Student: The target is a DUF4760 domain-containing protein from Ferrimonas marina, possibly just one domain of it, and the binder is a 66-residue minibinder.

Target sequence: MLDFFTCLWSHINSWNWSGVTQSVTGIATLIIAWMALNSWRKQHKAQKVTGLFDELTDSIHELVQALGGPIQQLQFIRISIDSCKYDINLDKSLPHPEEICYIKKEGQESAARLNVQLKECAQPAHKIRSLLVKAQVYDIKSFENCSKYCECIVWQYDRLQVVYSILASDNLNWNHPKAIDFVDHLKNITPEDISAHLKENQIEYIKFVKGIYKKEFDSA

Starting binder: SPSRFGRPLSPEEEDDLLEELREAFDEWVEGARNPGDPEARRRNHEASLRIVQLHPDLNESARLAQ

Predicted complex (target, then binder):
């Protein structure tokens, strides 16, 4: 028993401590190199993520700015629809007499003006959806919240496209049992509701993105 | 979108397209009730695209029948 410990201690003392130091230094260098590589990968991901959100923020700004024209047009359309109540040819037996009167008289011209403005919204709306798909590969924490805010913003563009489609249908049989309720969407889609959704979801989007930039900025 | 038909629709074709349009509007409204649900948003967006595609076919048919 005592001879074993003496032999073991003698064996440890026979070690080449210069070689042990070189081996420890080599292992430490590999660990430092591995840590540097992982730090570089994290910085590269952070750069990609912040670049993606820079593009997403720019596209949201472009869309919201481009939606200003269509929203104002919708306000004028609603005033003009209300004025149809004074039309001498108004068929008050219809379920939506003012709206149908407006569509038949001014619908095509109104839809054409709206469509020109909505075409300027199409590219930023598509870009937002494309960036949301692209972002899925980065495993961003709570990204479903960001996606919700962005989709609600783009949804306002989709709502205005439906308004365009109704206005452009000046020849449609509005008395047909399956068509009679389509006009209700003109009543229910308002400039105020669109603007409220844009404002609320932009505020929430900015809060989310501030959290992302703080996380990536604070990461070392 | 331009109409895909160069002629008035038959009563059966018109009824089928109006039913498709009504179904698209119903899905569009239903999707709007849950704006935070990603599946509802997807269905709502797809429904809006169908509405935009279907209305010219019905409108052009009605114009030609006059």
């Amino acid at each position: 028993m005592l001879d074993f410990f003496t032999c073991l201690w003698s064996h440890i003392n026979s070690w080449n401590w210069s070689g042990v130091t070189q081996s420890v230094t080599g292992i430490a260098t590999l660990i430092i190199a591995w840590m540097a590589l992982n730090s570089w990968r994290k910085q590269h991901k952070a750069q990609k993520v912040t670049g993606l959100f820079d593009e997403l923020t720019d596209s949201i700004h472009e869309l919201v700015q481009a939606l200003g024209g269509p929203i104002q047009q919708l306000q004028f359309i609603r005033i003009s629809i209300d004025s149809c109540k004074y039309d001498i040819n108004l068929d008050k037996s219809l379920p939506h007499p003012e709206e149908i009167c407006y569509i038949k008289k001014e619908g095509q011209e109104s839809a054409a003006r709206l469509n020109v403005q909505l075409k300027e919204c199409a590219q930023p709306a598509h870009k937002i959806r494309s960036l949301l798909v692209k972002a899925q590969v980065y495993d961003i924490k709570s990204f479903e919240n960001c996606s919700k805010y962005c989709e609600c913003i783009v949804w306002q563009y989709d709502r205005l496209q439906v308004v365009y489609s109704i206005l452009a249908s000046d020849n449609l049989n509005w008395n047909h049992p399956k068509a009679i309720d389509f006009v209700d969407h003109l009543k229910n889609i308002t400039p105020e509701d669109i603007s409220a959704h844009l404002k609320e979801n932009q505020i929430e989007y900015i809060k989310f993105v501030k959290g992302i930039y703080k996380k990536e900025f604070d990461s070392a | 979108s331009p109409s895909r038909f160069g002629r008035p629709l038959s009563p059966e074709e018109e009824d089928d397209l109006l039913e498709e349009l009504r179904e698209a509007f119903d899905e569009w409204v239903e999707g709007a009730r849950n704006p935070g649900d990603p599946e509802a948003r997807r269905r709502n967006h797809e429904a809006s695209l169908r509405i935009v595609q279907l209305h010219p076919d019905l409108n052009e048919s009605a114009r030609l029948a006059q």

Where do they meet?

Tutor: Two binder helices lie across a mostly helical site. It includes the target's W155, V162 and F182, along with loop residues from S169 to A179. Every structure and binding outcome here is computed, and none has been checked by experiment.

Student: Take N to D at position 59, in the binder's second helix. N59 hydrogen-bonds to the target's backbone at A168, D170, N171 and L172.

Tutor: Computed binding goes down sharply, and no reliable placement emerges. Aspartate cannot donate hydrogen bonds and brings negative charge near the target's D170, which this design may be unable to absorb. The starting binder remains the incumbent, the best design so far.

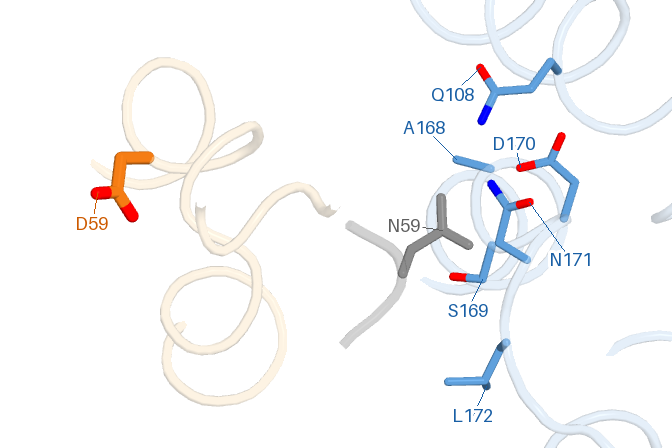
N to D at position 59, overlaid on the earlier pose near target residues A168 to L172, with the old side chain gray, the new one orange and the target's residues blue. Dashes in these pictures mark polar contacts in a single prediction; only those that persist from model to model count as bonds in the text.

Student: In the first helix, D15 forms a salt bridge with the target's K178. What about D to G at position 15?

Tutor: Predicted affinity falls. Glycine hardly reaches K178, and its flexibility may also loosen the helix.

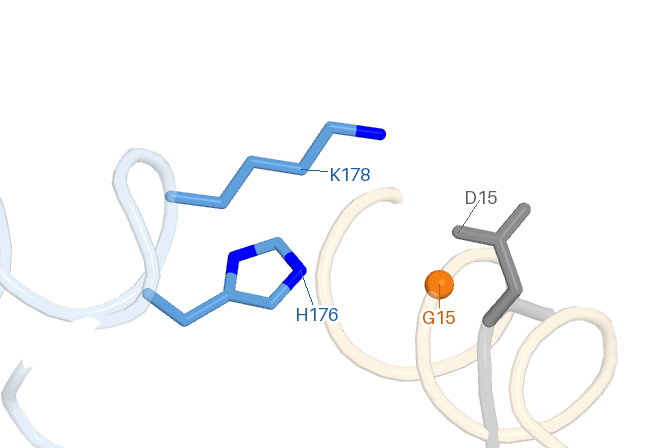
D to G at position 15, with the target's H176 and K178.

Student: And D to L at position 15, replacing the same salt bridge?

Tutor: Computed binding is essentially unchanged, so the incumbent stays. Leucine rests against K178, suggesting that contact with the lysine's long hydrocarbon stem can substitute for charge pairing.

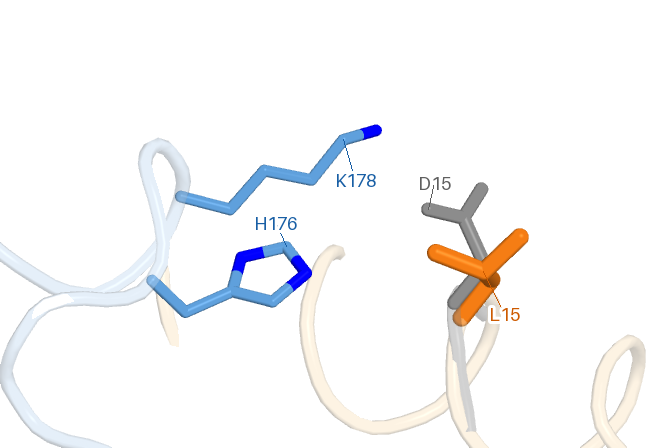
D to L at position 15, with the target's H176 and K178.

Student: V52, in the second helix, lies against the target's Q161. How does V to N at position 52 fare?

Tutor: Predicted affinity holds about level, and valine stays. Asparagine keeps the Q161 contact and hydrogen-bonds to the target's S165. That bond may only repay the cost of taking an amide out of water.

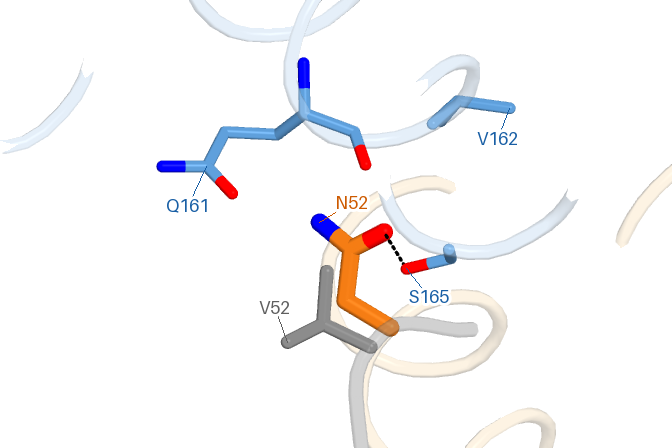
V to N at position 52, with the target's Q161, V162 and S165.

Student: A32, in the first helix, only grazes the target's W155. What does A to V at position 32 do?

Tutor: It is predicted to impair binding, even though valine makes fuller contact with W155. Valine's branching suits helices less well than alanine, which might outweigh the added contact.

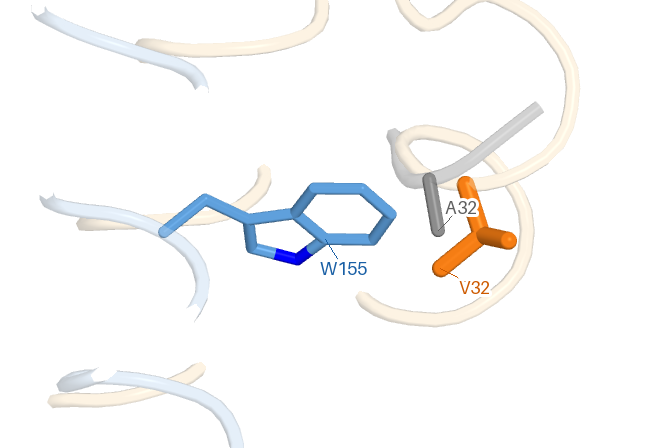
A to V at position 32, with the target's W155.

Student: Late in the second helix, R63 leans on the target's N171. What about R to Q at position 63?

Tutor: Computed binding goes down. Glutamine still meets N171, so the contacts don't explain it. Losing positive charge near the target's D170 is one possibility.

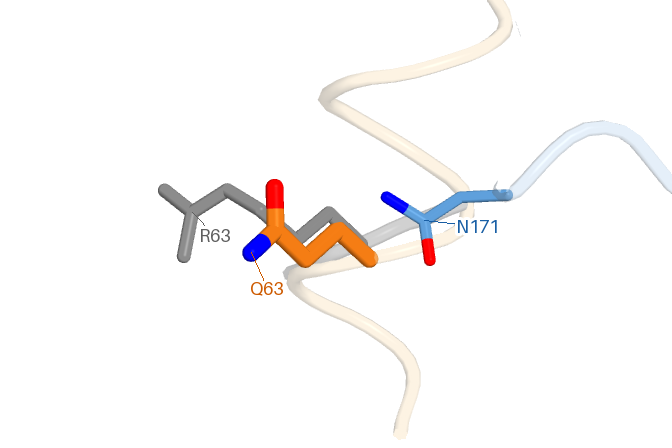
R to Q at position 63, with the target's N171.

Student: In the same helix, L58 just brushes the target's L172. And L to M at position 58?

Tutor: Predicted affinity falls. Methionine does settle against L172, but perhaps at the price of immobilizing a more flexible side chain.

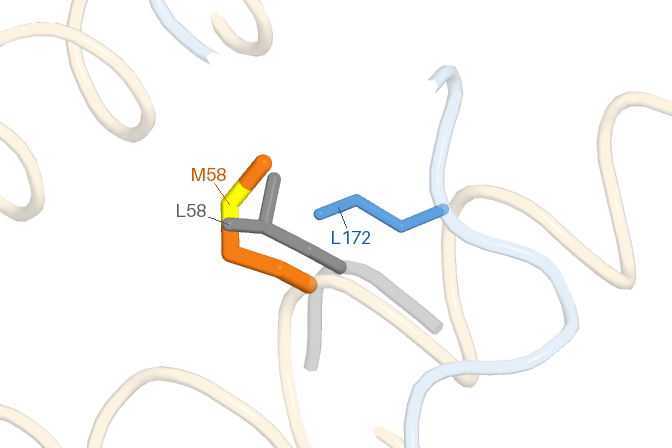
L to M at position 58, with the target's L172.

Student: Suppose D to A at position 15 comes with A to M at position 62. D15 pairs with the target's K178, and A62 touches its N171.

Tutor: The pair is predicted to impair binding. A15 scarcely reaches the target's H176 or K178, while M62 still contacts N171. A short residue at 15 recalls the glycine result, but either mutation could be responsible.

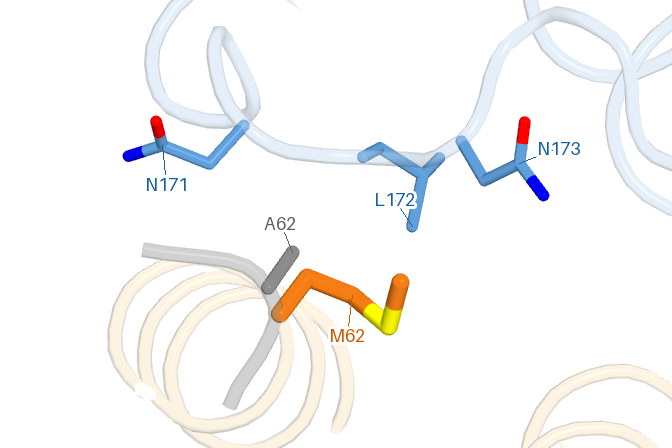
A to M at position 62, with the target's N171, L172 and N173.

Student: What about E to D at position 19, plus N to D at position 59? E19 forms a salt bridge with the target's K178, and N59 bonds to the loop backbone.

Tutor: Predicted affinity falls steeply, leaving no dependable model of the complex. D59 alone does that to this incumbent, so the variant says little about position 19.

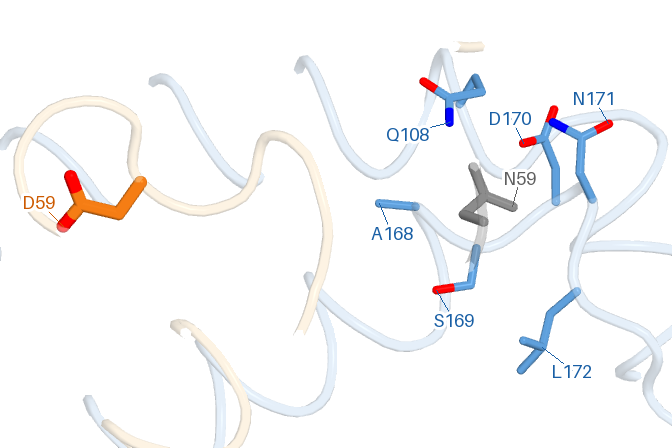
N to D at position 59, overlaid on the earlier pose near target residues A168 to L172.

Student: Consider R to M at position 22 with A to S at position 62. R22 lies against the target's K178 and F182 and pairs with its D181, while A62 touches N171.

Tutor: Computed binding goes down. M22 still meets K178 and F182, and S62 meets N171, but the salt bridge to D181 disappears, as does the one from the binder's D15 to K178. Lost charge pairing is a plausible cause, though neither mutation is isolated.

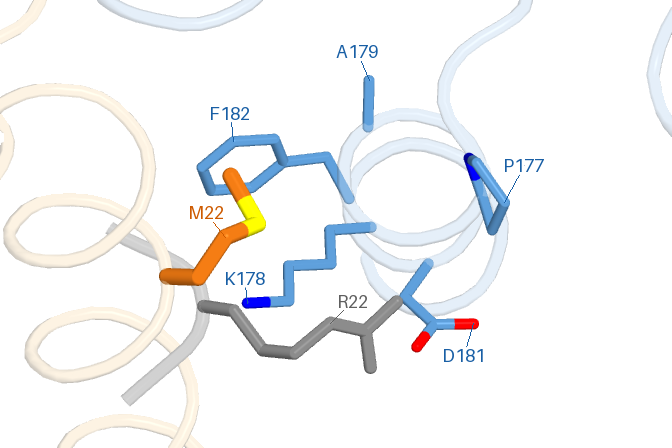
R to M at position 22, with the target's K178, D181 and F182.

Student: W28, in the first helix, spans the target's R159, V162, H185 and I189. What happens with W to L at position 28?

Tutor: Down goes the predicted affinity. Leucine retains only V162, probably because it is too small to cover the surface that the broad indole ring does.

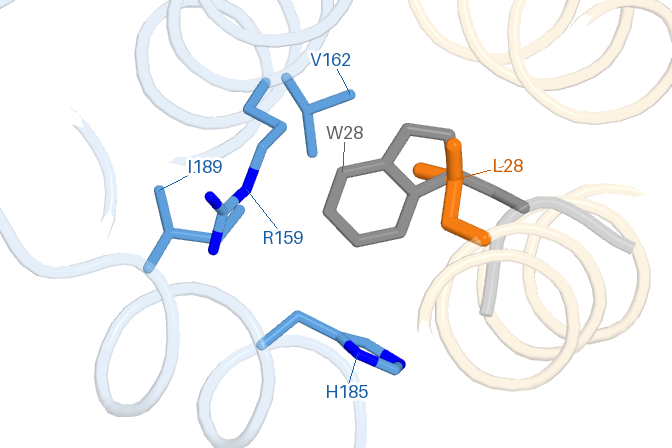
W to L at position 28, with the target's R159, V162, H185 and I189.

Student: And F to M at position 25 with N to T at position 59? F25 nestles among the target's V162, I166, F182 and H185, and N59 holds the loop backbone.

Tutor: Together they are predicted to impair binding severely, and the binder's position becomes uncertain. Methionine lacks the flat ring and threonine lacks the amide's reach, so either or both could matter.

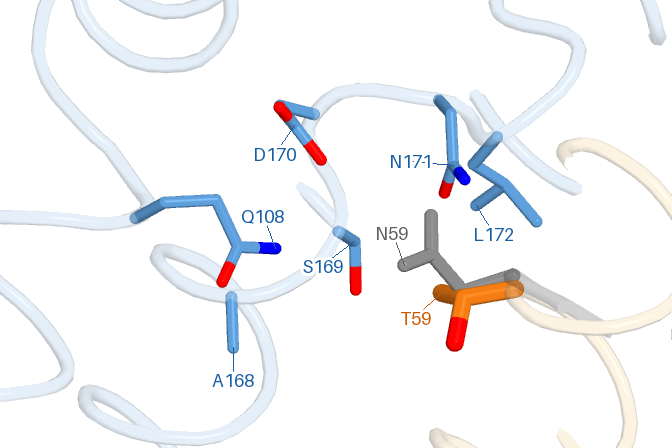
N to T at position 59, with target residues A168 to L172.

Student: How about L to Y at position 21 with Q to E at position 66? L21 contacts the target's F182, and the terminal Q66 hydrogen-bonds to its N171.

Tutor: Computed binding goes down a long way. Y21 keeps F182 and adds a hydrogen bond to the target's S165, while E66 all but loses N171. Crowding by tyrosine or extra negative charge near the loop might be the cause, but the two can't be separated.

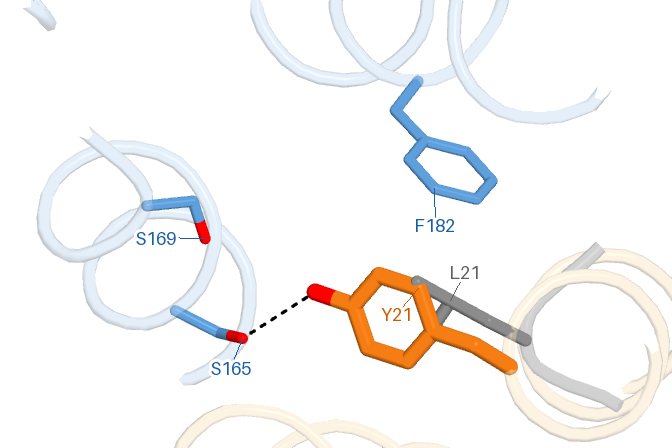
L to Y at position 21, with the target's S165, S169 and F182.

Student: L18, in the first helix, sits against the target's H176 and K178. What about L to H at position 18?

Tutor: The fall in predicted affinity is large. Histidine meets the same residues, and the binder's R22 loses touch with the target's F182, which hardly explains so much. A polar ring may be poorly suited to this partly buried spot.

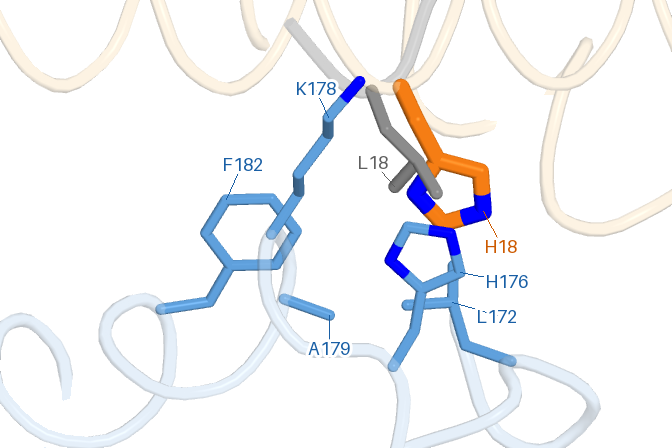
L to H at position 18, with the target's L172, H176, K178, A179 and F182.

Student: N44, in the second helix, hydrogen-bonds to the target's W155. What does N to R at position 44 do?

Tutor: Predicted affinity rises, and this variant becomes the incumbent. Arginine lies against W155, and its long, positively charged side chain probably suits the aromatic ring. The binder's W28 now reaches W155 too, while its R41 leaves that ring, touches the target's K148 and forms a salt bridge with E151.

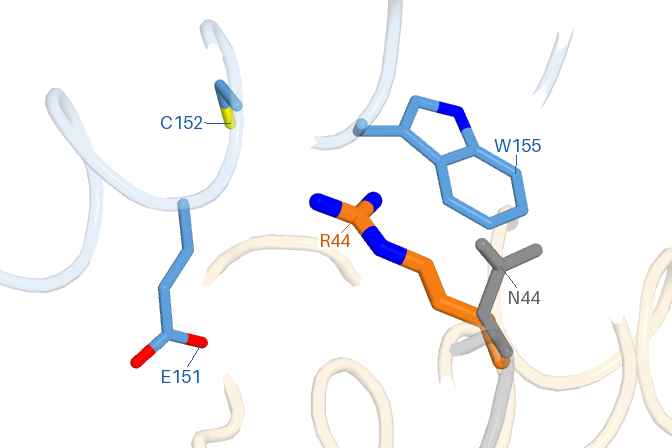
N to R at position 44, with the target's E151, C152 and W155.

Student: With R44 in place, take S to A at position 48 and H to L at position 55, both in the second helix. S48 touches the target's D158, while H55 contacts its S165 and hydrogen-bonds to S169.

Tutor: The pair is predicted to improve binding, and both mutations join the incumbent. A48 keeps D158. L55 gives up the S169 bond but fits against the target's S165, I166 and W174. Leucine may suit that largely nonpolar patch and alanine may steady the helix, though neither can be credited alone.

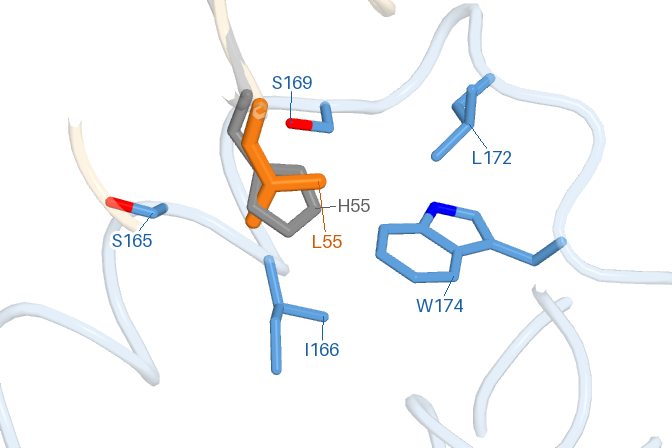
H to L at position 55, with the target's S165, I166, S169, L172 and W174.

Student: What does N to D at position 59 do in this incumbent? N59 still bonds to the loop backbone, and also to the side chain of the target's N171.

Tutor: This time computed binding barely moves, and N59 stays. Aspartate loses the A168 bond and sits near the like-charged D170, yet keeps bonds to N171 and the backbone from D170 to L172. Perhaps the mutations carried forward hold the binder well enough to tolerate it.

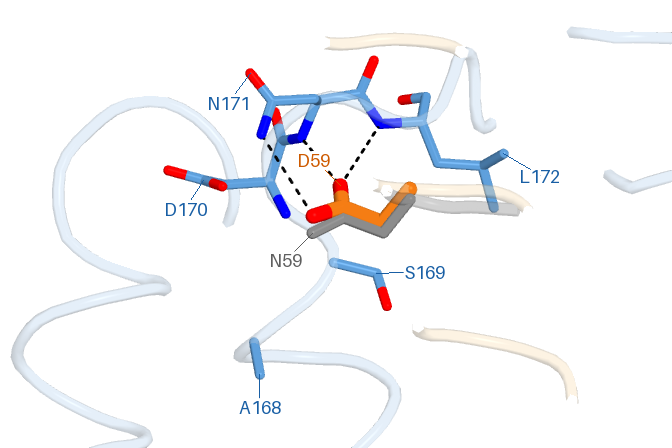
N to D at position 59, with target residues A168 to L172.

Student: And V to W at position 52 with N to A at position 59? V52 touches the target's Q161, and N59 has those same loop bonds.

Tutor: Predicted affinity falls drastically, with no trustworthy arrangement of the two chains. Alanine's side chain cannot hydrogen-bond to the loop, and tryptophan may be too bulky beside Q161. Either could account for it.

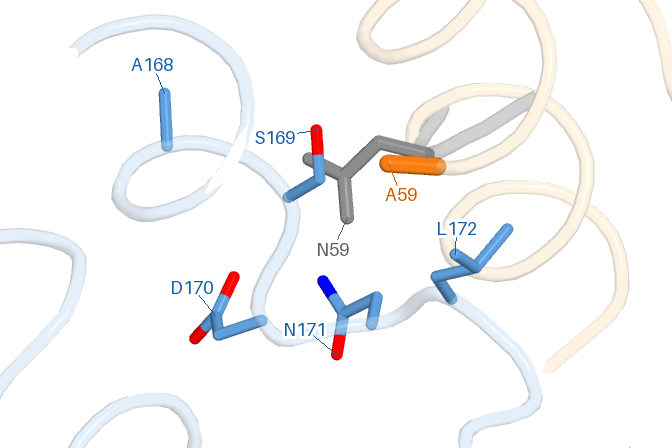
N to A at position 59, with target residues A168 to L172.

Student: Which design comes out best overall?

Tutor: The one carrying N to R at position 44, S to A at position 48 and H to L at position 55. Its computed binding is far above the starting binder's, and its interface is modelled with confidence.

Final binder: SPSRFGRPLSPEEEDDLLEELREAFDEWVEGARNPGDPEARRRRHEAALRIVQLLPDLNESARLAQ

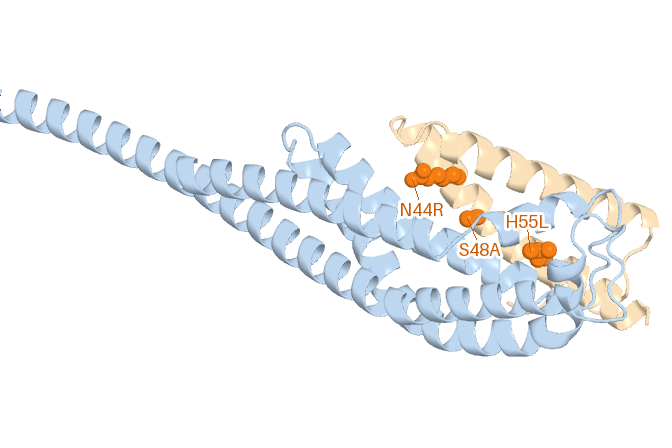
The whole final complex, with the target pale blue, the binder pale orange and the side chains that differ from the start as orange spheres.

Student: So what does this target want from a binder?

Tutor: Along the binder's first helix, the predictions favor a side chain at 15 long enough to reach the target's K178, leucine at 18 beside that lysine, and tryptophan at 28 over W155, R159 and V162. The binder's L21, R22 and F25 gather around the target's F182, though the evidence for keeping them comes only from paired mutations.

Along the second helix, they favor arginine at 44 against the target's W155, alanine at 48 together with leucine at 55 by I166 and W174, and arginine at 63 by N171. Position 59 appears to need a compact hydrogen-bonding group for the target's loop backbone, with asparagine the safer choice and aspartate tolerated only in the improved binder.

They argue against glycine at 15, histidine at 18 and shrinking 28 to leucine. They also discourage valine at 32 and methionine at 58, where added contact comes with lower predicted affinity.